# Designing a minibinder for a PIN domain nuclease

Our target was a PIN domain nuclease from Spirochaetia.

Target sequence: MILVDSSVWIDFFKGKENTIPLIELIENNTICINDLILAELLPSVVHKREKELVELLNSITKLDLVVNWNQITSMQILNLKNGINKVGIPDLIIAQNAIEHGVELFSIDNHFFLMEKIHGYKMYNTKN

Starting binder: QQEKEGKKEERKAMFRKLIEIAEAFIKIAEAAGNPRARQVFVLIRAAARFQLDEDDDDDDSDEAAKTLLRRLEIYIRRNQ

The two are predicted to dock like this:
């Protein structure tokens, strides 16, 4: 299972070529989502009246999102200790969610690539 | 100026064509009972609709639009 964050979804809607692998992941039924990502995407999708896209997004396997705030704090302290700065709380929550469920993360945000080196999750690699 | 306007209309025509193709294949996927293919085409149609409705004119998206259209056509051929 691969957790696809909002940066990939948004760039796919913009027609960005590096997000085309999302099509293959949907075909293979290998994607998952969480309530944070849904909260980021659904307002504009509903506003644009894309009813079938709302249904698609709500049909994706949803990972249970439980925030462990002590862990979030520890993750940010470790980030700063390793020169990784200005990571937002939403990104920490997404990384924690991927760690907890043992899934790869598909994202375009460079912070996730930097954090991969020191935290217990792996980035999805588009080589395959 | 006129060249820039021509590129904008060409881009819009590509997205309209992409919507048409996607809508046709949504119906084909429904008739074939293939919900995964249907979801792919719904996603592609939504992306194309967002691009048509977008009020920021990102001319740099022309190559991305052409690539997405080409990818859709290849995907359709594989799934006949």
């Amino acid at each position: 299972m691969i957790l696809v964050d909002s940066s990939v979804w948004i760039d796919f809607f913009k027609g960005k070529e590096n997000t085309i692998p999302l099509i293959e992941l949907i075909e293979n039924n290998t994607i998952c989502i969480n309530d944070l990502i849904l909260a980021e995407l659904l307002p504009s999708v509903v506003h644009k009246r894309e009813k079938e896209l709302v249904e698609l997004l709500n049909s994706i396997t949803k990972l249970d999102l439980v925030v462990n705030w002590n862990q979030i704090t520890s993750m940010q302290i470790l980030n700063l200790k390793n020169g990784i700065n200005k990571v937002g709380i939403p990104d920490l929550i997404i990384a924690q969610n991927a760690i907890e469920h043992g899934v790869e993360l598909f994202s375009i945000d460079n912070h996730f690539f930097l954090m991969e080196k020191i935290h217990g999750y792996k980035m999805y690699n588009t080589k395959n | 100026q006129q060249e820039k306007e021509g590129k904008k209309e060409e881009r819009k025509a590509m997205f309209r064509k992409l919507i048409e193709i996607a809508e046709a294949f949504i119906k084909i996927a429904e008739a074939a009972g293939n919900p995964r293919a249907r979801q792919v085409f719904v996603l592609i149609r939504a992306a194309a609709r967002f691009q048509l409705d977008e009020d920021d004119d990102d001319d740099d998206s022309d190559e991305a639009a052409k690539t997405l259209l080409r990818r859709l056509e290849i995907y359709i051929r594989r799934n006949q």

All the structures and binding effects that follow were predicted rather than measured, so they may be mistaken.

## 1. R49E + Y75Q

We began with R49E + Y75Q, and predicted binding was essentially unchanged. Binder position 49 traded a salt bridge to target Glu50 for a like-charge pairing, while the binder's Gln75 kept the hydrogen bond to target Glu27 without the ring's packing. Neither loss appeared to matter much, but neither mutation was kept.

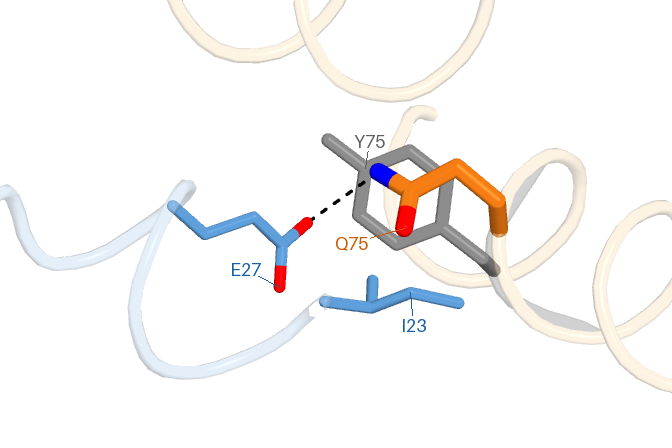
Y75Q beside target Ile23 and Glu27, with the old side chain gray, the new one orange and the target's residues blue. In every panel, a dashed line is a polar contact in that particular model; the text goes by what most predictions agree on, which may be fewer bonds.

## 2. R36G + R78K + N79L

Next came R36G + R78K + N79L, with a strongly positive predicted effect. Removing binder Arg36 gave up a hydrogen bond to target Asn29, but target Glu27 gained a salt bridge from binder Lys78 and packing from binder Val40. Perhaps glycine allowed a closer fit, though we could not divide the credit. This became the best design so far.

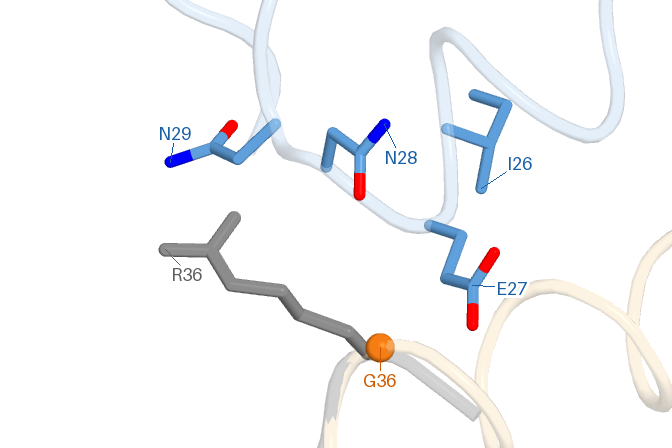
R36G with target Ile26, Glu27, Asn28 and Asn29.

## 3. G36R + R45L + L68V

G36R + R45L + L68V was far less likely to bind, by the model. The binder's restored Arg36 touched target Asn29 again, but binder positions 38 and 45 both lost their salt bridges to target Glu52, a plausible part of the cost.

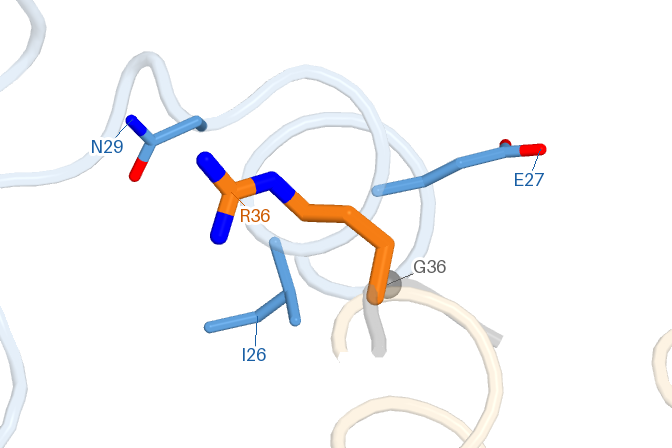
G36R near target Ile26, Glu27 and Asn29.

## 4. R71E

For R71E alone, the predicted effect was positive. The binder's Glu71 still lay against target Ile20, but lacked arginine's salt bridge to target Glu17. The contacts did not explain the gain, and we carried the mutation forward.

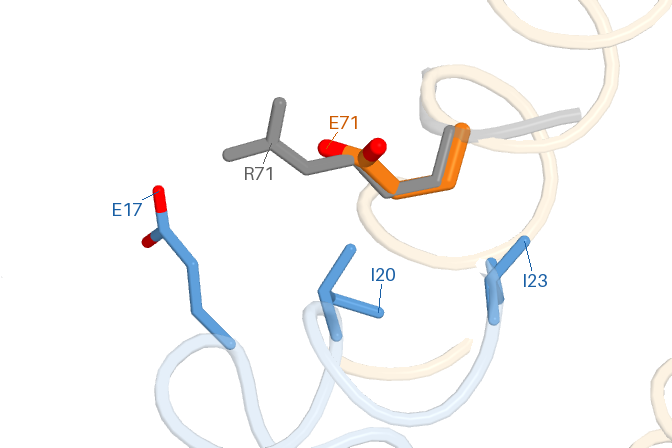
R71E among target Glu17, Ile20 and Ile23.

## 5. R38K + L68A

R38K + L68A had a strongly negative predicted effect. The binder's Lys38 kept the charge but hardly reached target Glu52, where arginine had formed a salt bridge. Shortening binder Leu68 also removed its contact with target Gly15. Either loss could have been responsible.

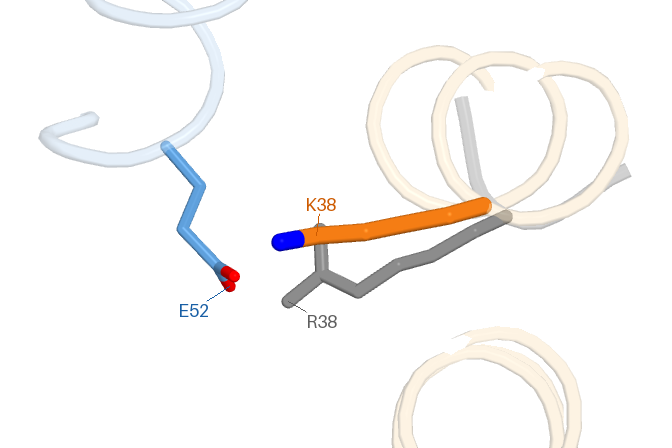
R38K and target Glu52.

## 6. Q39Y + A46K + F50Y

With Q39Y + A46K + F50Y, the model made binding much less likely. The binder's Phe50 had nestled among target Phe13, Val45, Lys48, Glu50 and Leu53; tyrosine touched only target Phe13 and Lys14. Binder Lys46 now reached much of that patch and paired with target Glu50, so it may have crowded the ring out.

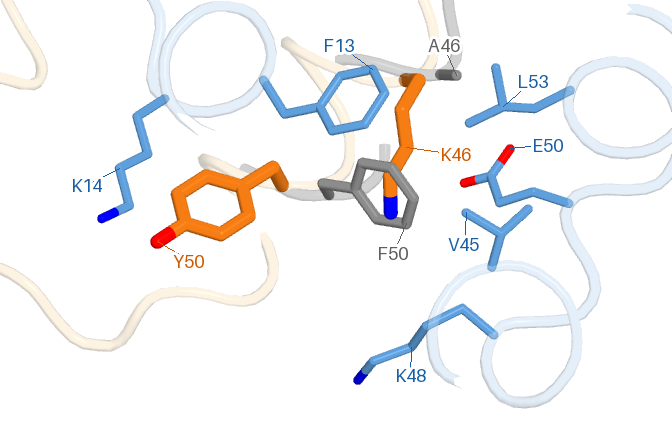
F50Y and A46K with target Phe13, Lys14, Glu50 and Leu53.

## 7. A46M + Q51A + E71W

The predicted effect of A46M + Q51A + E71W was sharply negative. The binder could not be placed reliably, leaving us only the old contacts to consider. Extra bulk may have fitted poorly against target Leu53 or Ile20, and alanine could not replace the side-chain hydrogen bonding of binder Gln51, which had reached the backbone of target Phe13.

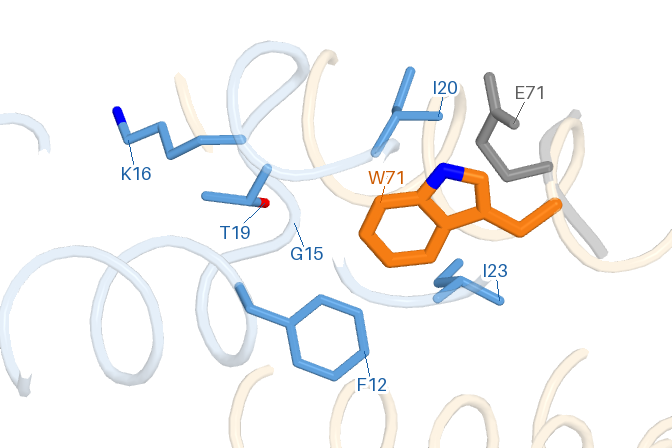
E71W near target Phe12, Gly15, Ile20 and Ile23.

## 8. F50L + T67K

F50L + T67K left the design far less likely to bind, by the model. Binder Leu50 held on to target Phe13 and Lys48 but missed Val45, Glu50 and Leu53, suggesting that it was too small for this patch. Binder Lys67 hydrogen-bonded to the backbone of target Glu17, while binder Arg70 lost its salt bridge there.

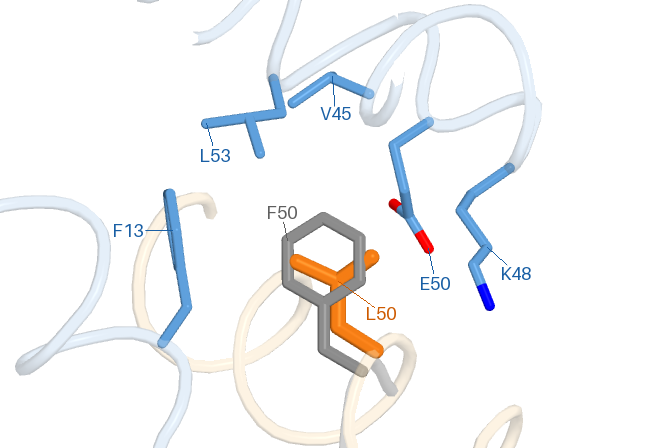
F50L facing target Phe13, Val45, Lys48, Glu50 and Leu53.

## 9. I26K + V42I

Then came I26K + V42I, whose predicted effect was positive. Binder position 26, previously off the interface, now formed a salt bridge with target Glu52. The binder's Ile42, a carbon larger than valine, added target Leu53 to its contacts with Glu52 and Leu56. Charge pairing and fuller packing may both have helped, and this became the best design so far.

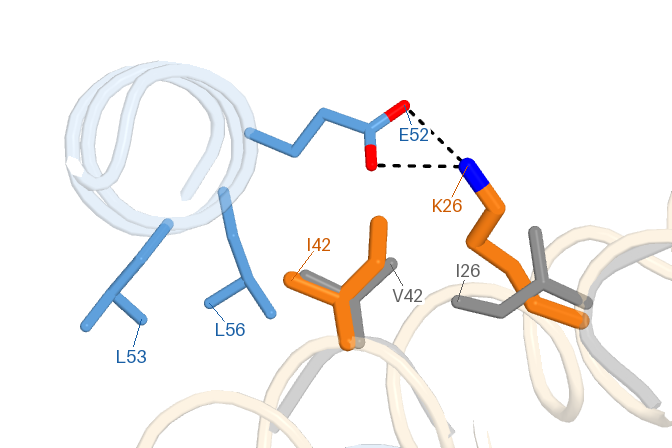
V42I and I26K with target Glu52, Leu53 and Leu56.

## 10. K26H + G36N + Q51W

For K26H + G36N + Q51W, the prediction was strongly negative. Binder His26, usually uncharged, lost the salt bridge to target Glu52. Binder Trp51 kept the hydrogen bond to target Phe13 but shifted its packing from Lys14 to Gly15. A new hydrogen bond from binder Asn36 to the backbone of target Glu27 apparently could not compensate.

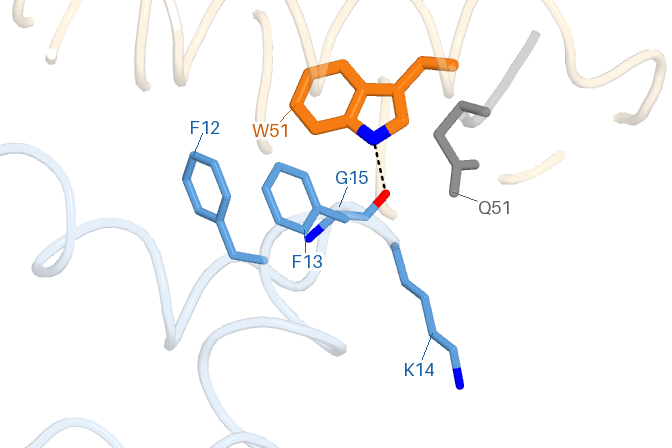
Q51W beside target Phe12, Phe13, Lys14 and Gly15.

## 11. L68V

By itself, L68V had a large negative predicted effect. The binder's Leu68 had rested against target Gly15, which valine failed to reach, and binder Lys78 lost its salt bridge to target Glu27. Leucine's length may help seat the helix, so shortening it could also have hurt variants 3 and 5.

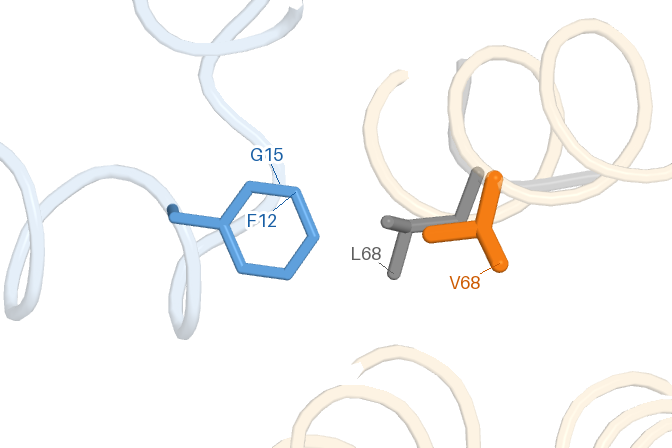
L68V with target Phe12 and Gly15.

## 12. R38H + Q39Y + I42G

R38H + Q39Y + I42G made binding much less likely in the model. No dependable bound arrangement emerged. Plausible causes were the removal of binder Arg38, which had paired with target Glu52 and Glu55, and of binder Ile42, which had covered target Leu53 and Leu56. Glycine also tends to destabilize helices.

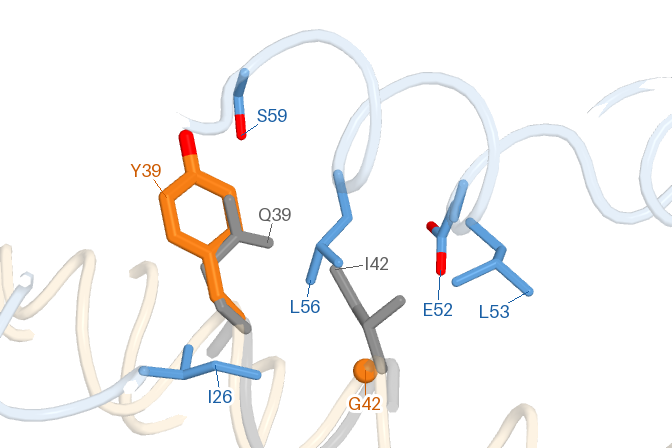
Q39Y and I42G near target Ile26, Glu52, Leu53, Leu56 and Ser59.

## 13. V40A + L43I + D60N

The predicted effect of V40A + L43I + D60N was negative. The binder's Leu43 had sat among target Trp9, Phe12, Phe13 and Leu22; isoleucine kept only Phe12, turning toward Ile23, Ile26 and Leu56. Branching near the backbone may have suited this site poorly. Binder Ala40 also only grazed target Ile23, and binder Asn60 replaced a salt bridge to target Lys16 with a hydrogen bond.

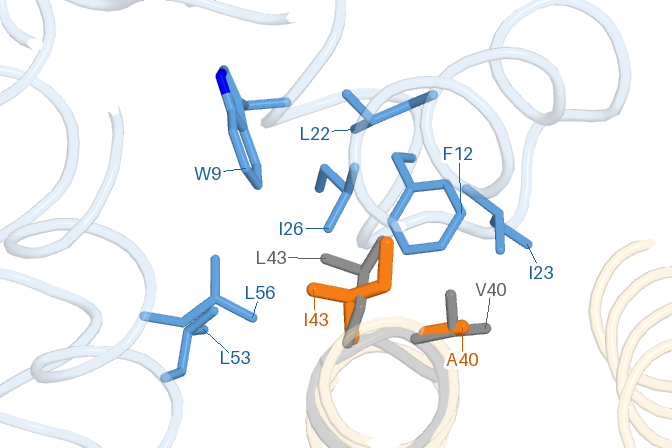
L43I and V40A with target Trp9, Phe12, Leu22, Ile23, Ile26 and Leu56.

## 14. A64G + T67L

By the model, A64G + T67L was less likely to bind. Binder Leu67 touched target Glu17 and Ile20, as threonine had, but packing on target Gly15 faded at binder positions 64 and 68. Binder Arg70 also lost its salt bridge to target Glu17, suggesting that the helix had shifted.

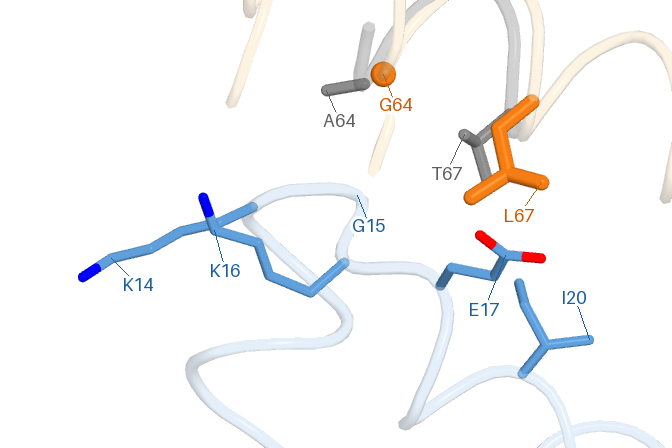
T67L and A64G along target Gly15, Glu17 and Ile20.

## 15. Q39L + F50T + D60G

Q39L + F50T + D60G gave a negative predicted effect. The binder's small Thr50 reached only target Phe13, and its Gly60 could not pair with target Lys16. Those losses seemed to outweigh new packing between binder Leu39 and target Ile26.

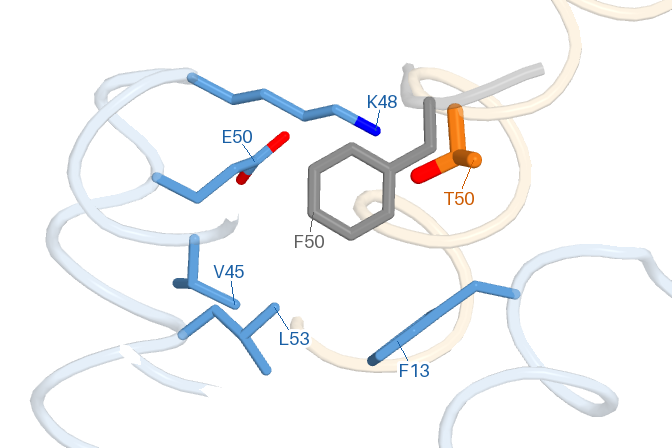
F50T opposite target Phe13, Val45, Lys48, Glu50 and Leu53.

## 16. A37K + L43V + A64E

With A37K + L43V + A64E, the predicted effect was strongly negative. Binder Val43 lost target Trp9, Phe13 and Leu22, much as isoleucine had. The binder's Lys37 and Glu64 formed salt bridges to target Glu27 and Lys16, but its Lys78 and Asp60 lost theirs, so those target charges merely changed partners.

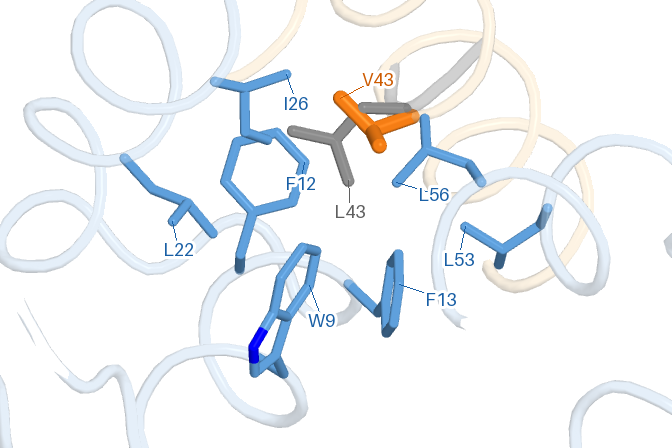
L43V among target Trp9, Phe12, Phe13, Leu22, Ile26 and Leu56.

## 17. A64G + Y75F

A64G + Y75F was about neutral in the prediction and was not kept. Binder Phe75 still lay against target Ile23 and Glu27, suggesting that tyrosine's hydrogen bond was dispensable. Binder Gly64 was tolerated here, which cast suspicion on T67L in variant 14 without isolating it.

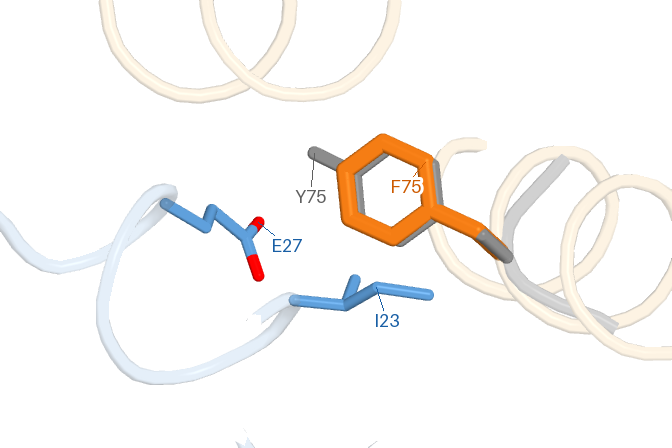
Y75F beside target Ile23 and Glu27.

## What this target wants from a binder

The best design overall was variant 9, carrying I26K + R36G + V42I + R71E + R78K + N79L. By the model, it was far more likely to bind than the starting design.

Final binder: QQEKEGKKEERKAMFRKLIEIAEAFKKIAEAAGNPGARQVFILIRAAARFQLDEDDDDDDSDEAAKTLLRELEIYIRKLQ

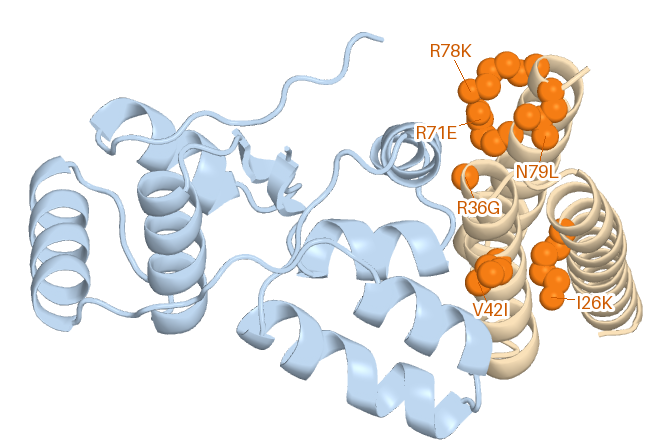
The final complex, with the target pale blue, the binder pale orange and side chains that differ from the start as orange spheres.

So what did the predictions favor? First, a hydrophobic core on the binder's second helix: Leu43 against target Trp9, Phe12, Phe13 and Leu22, Phe50 across target Phe13 and Leu53, and Ile42 over target Leu53 and Leu56, with small Ala46 between them. On its third helix, they favored Leu68 against target Gly15, a preference tested in isolation.

Second, they favored complementary charges around that core: binder Lys26, Arg38 and Arg45 facing target Glu52, and binder Lys78 facing target Glu27. Yet not every salt bridge counted, since binder position 49 tolerated charge reversal and position 71 did better with glutamate than arginine.

Finally, the predictions argued against shortening binder Leu68. More tentatively, because these mutations came in groups, they disfavored isoleucine or valine at binder position 43, bulk at 46, replacing the phenylalanine at 50, and removing the positive charges around target Glu52.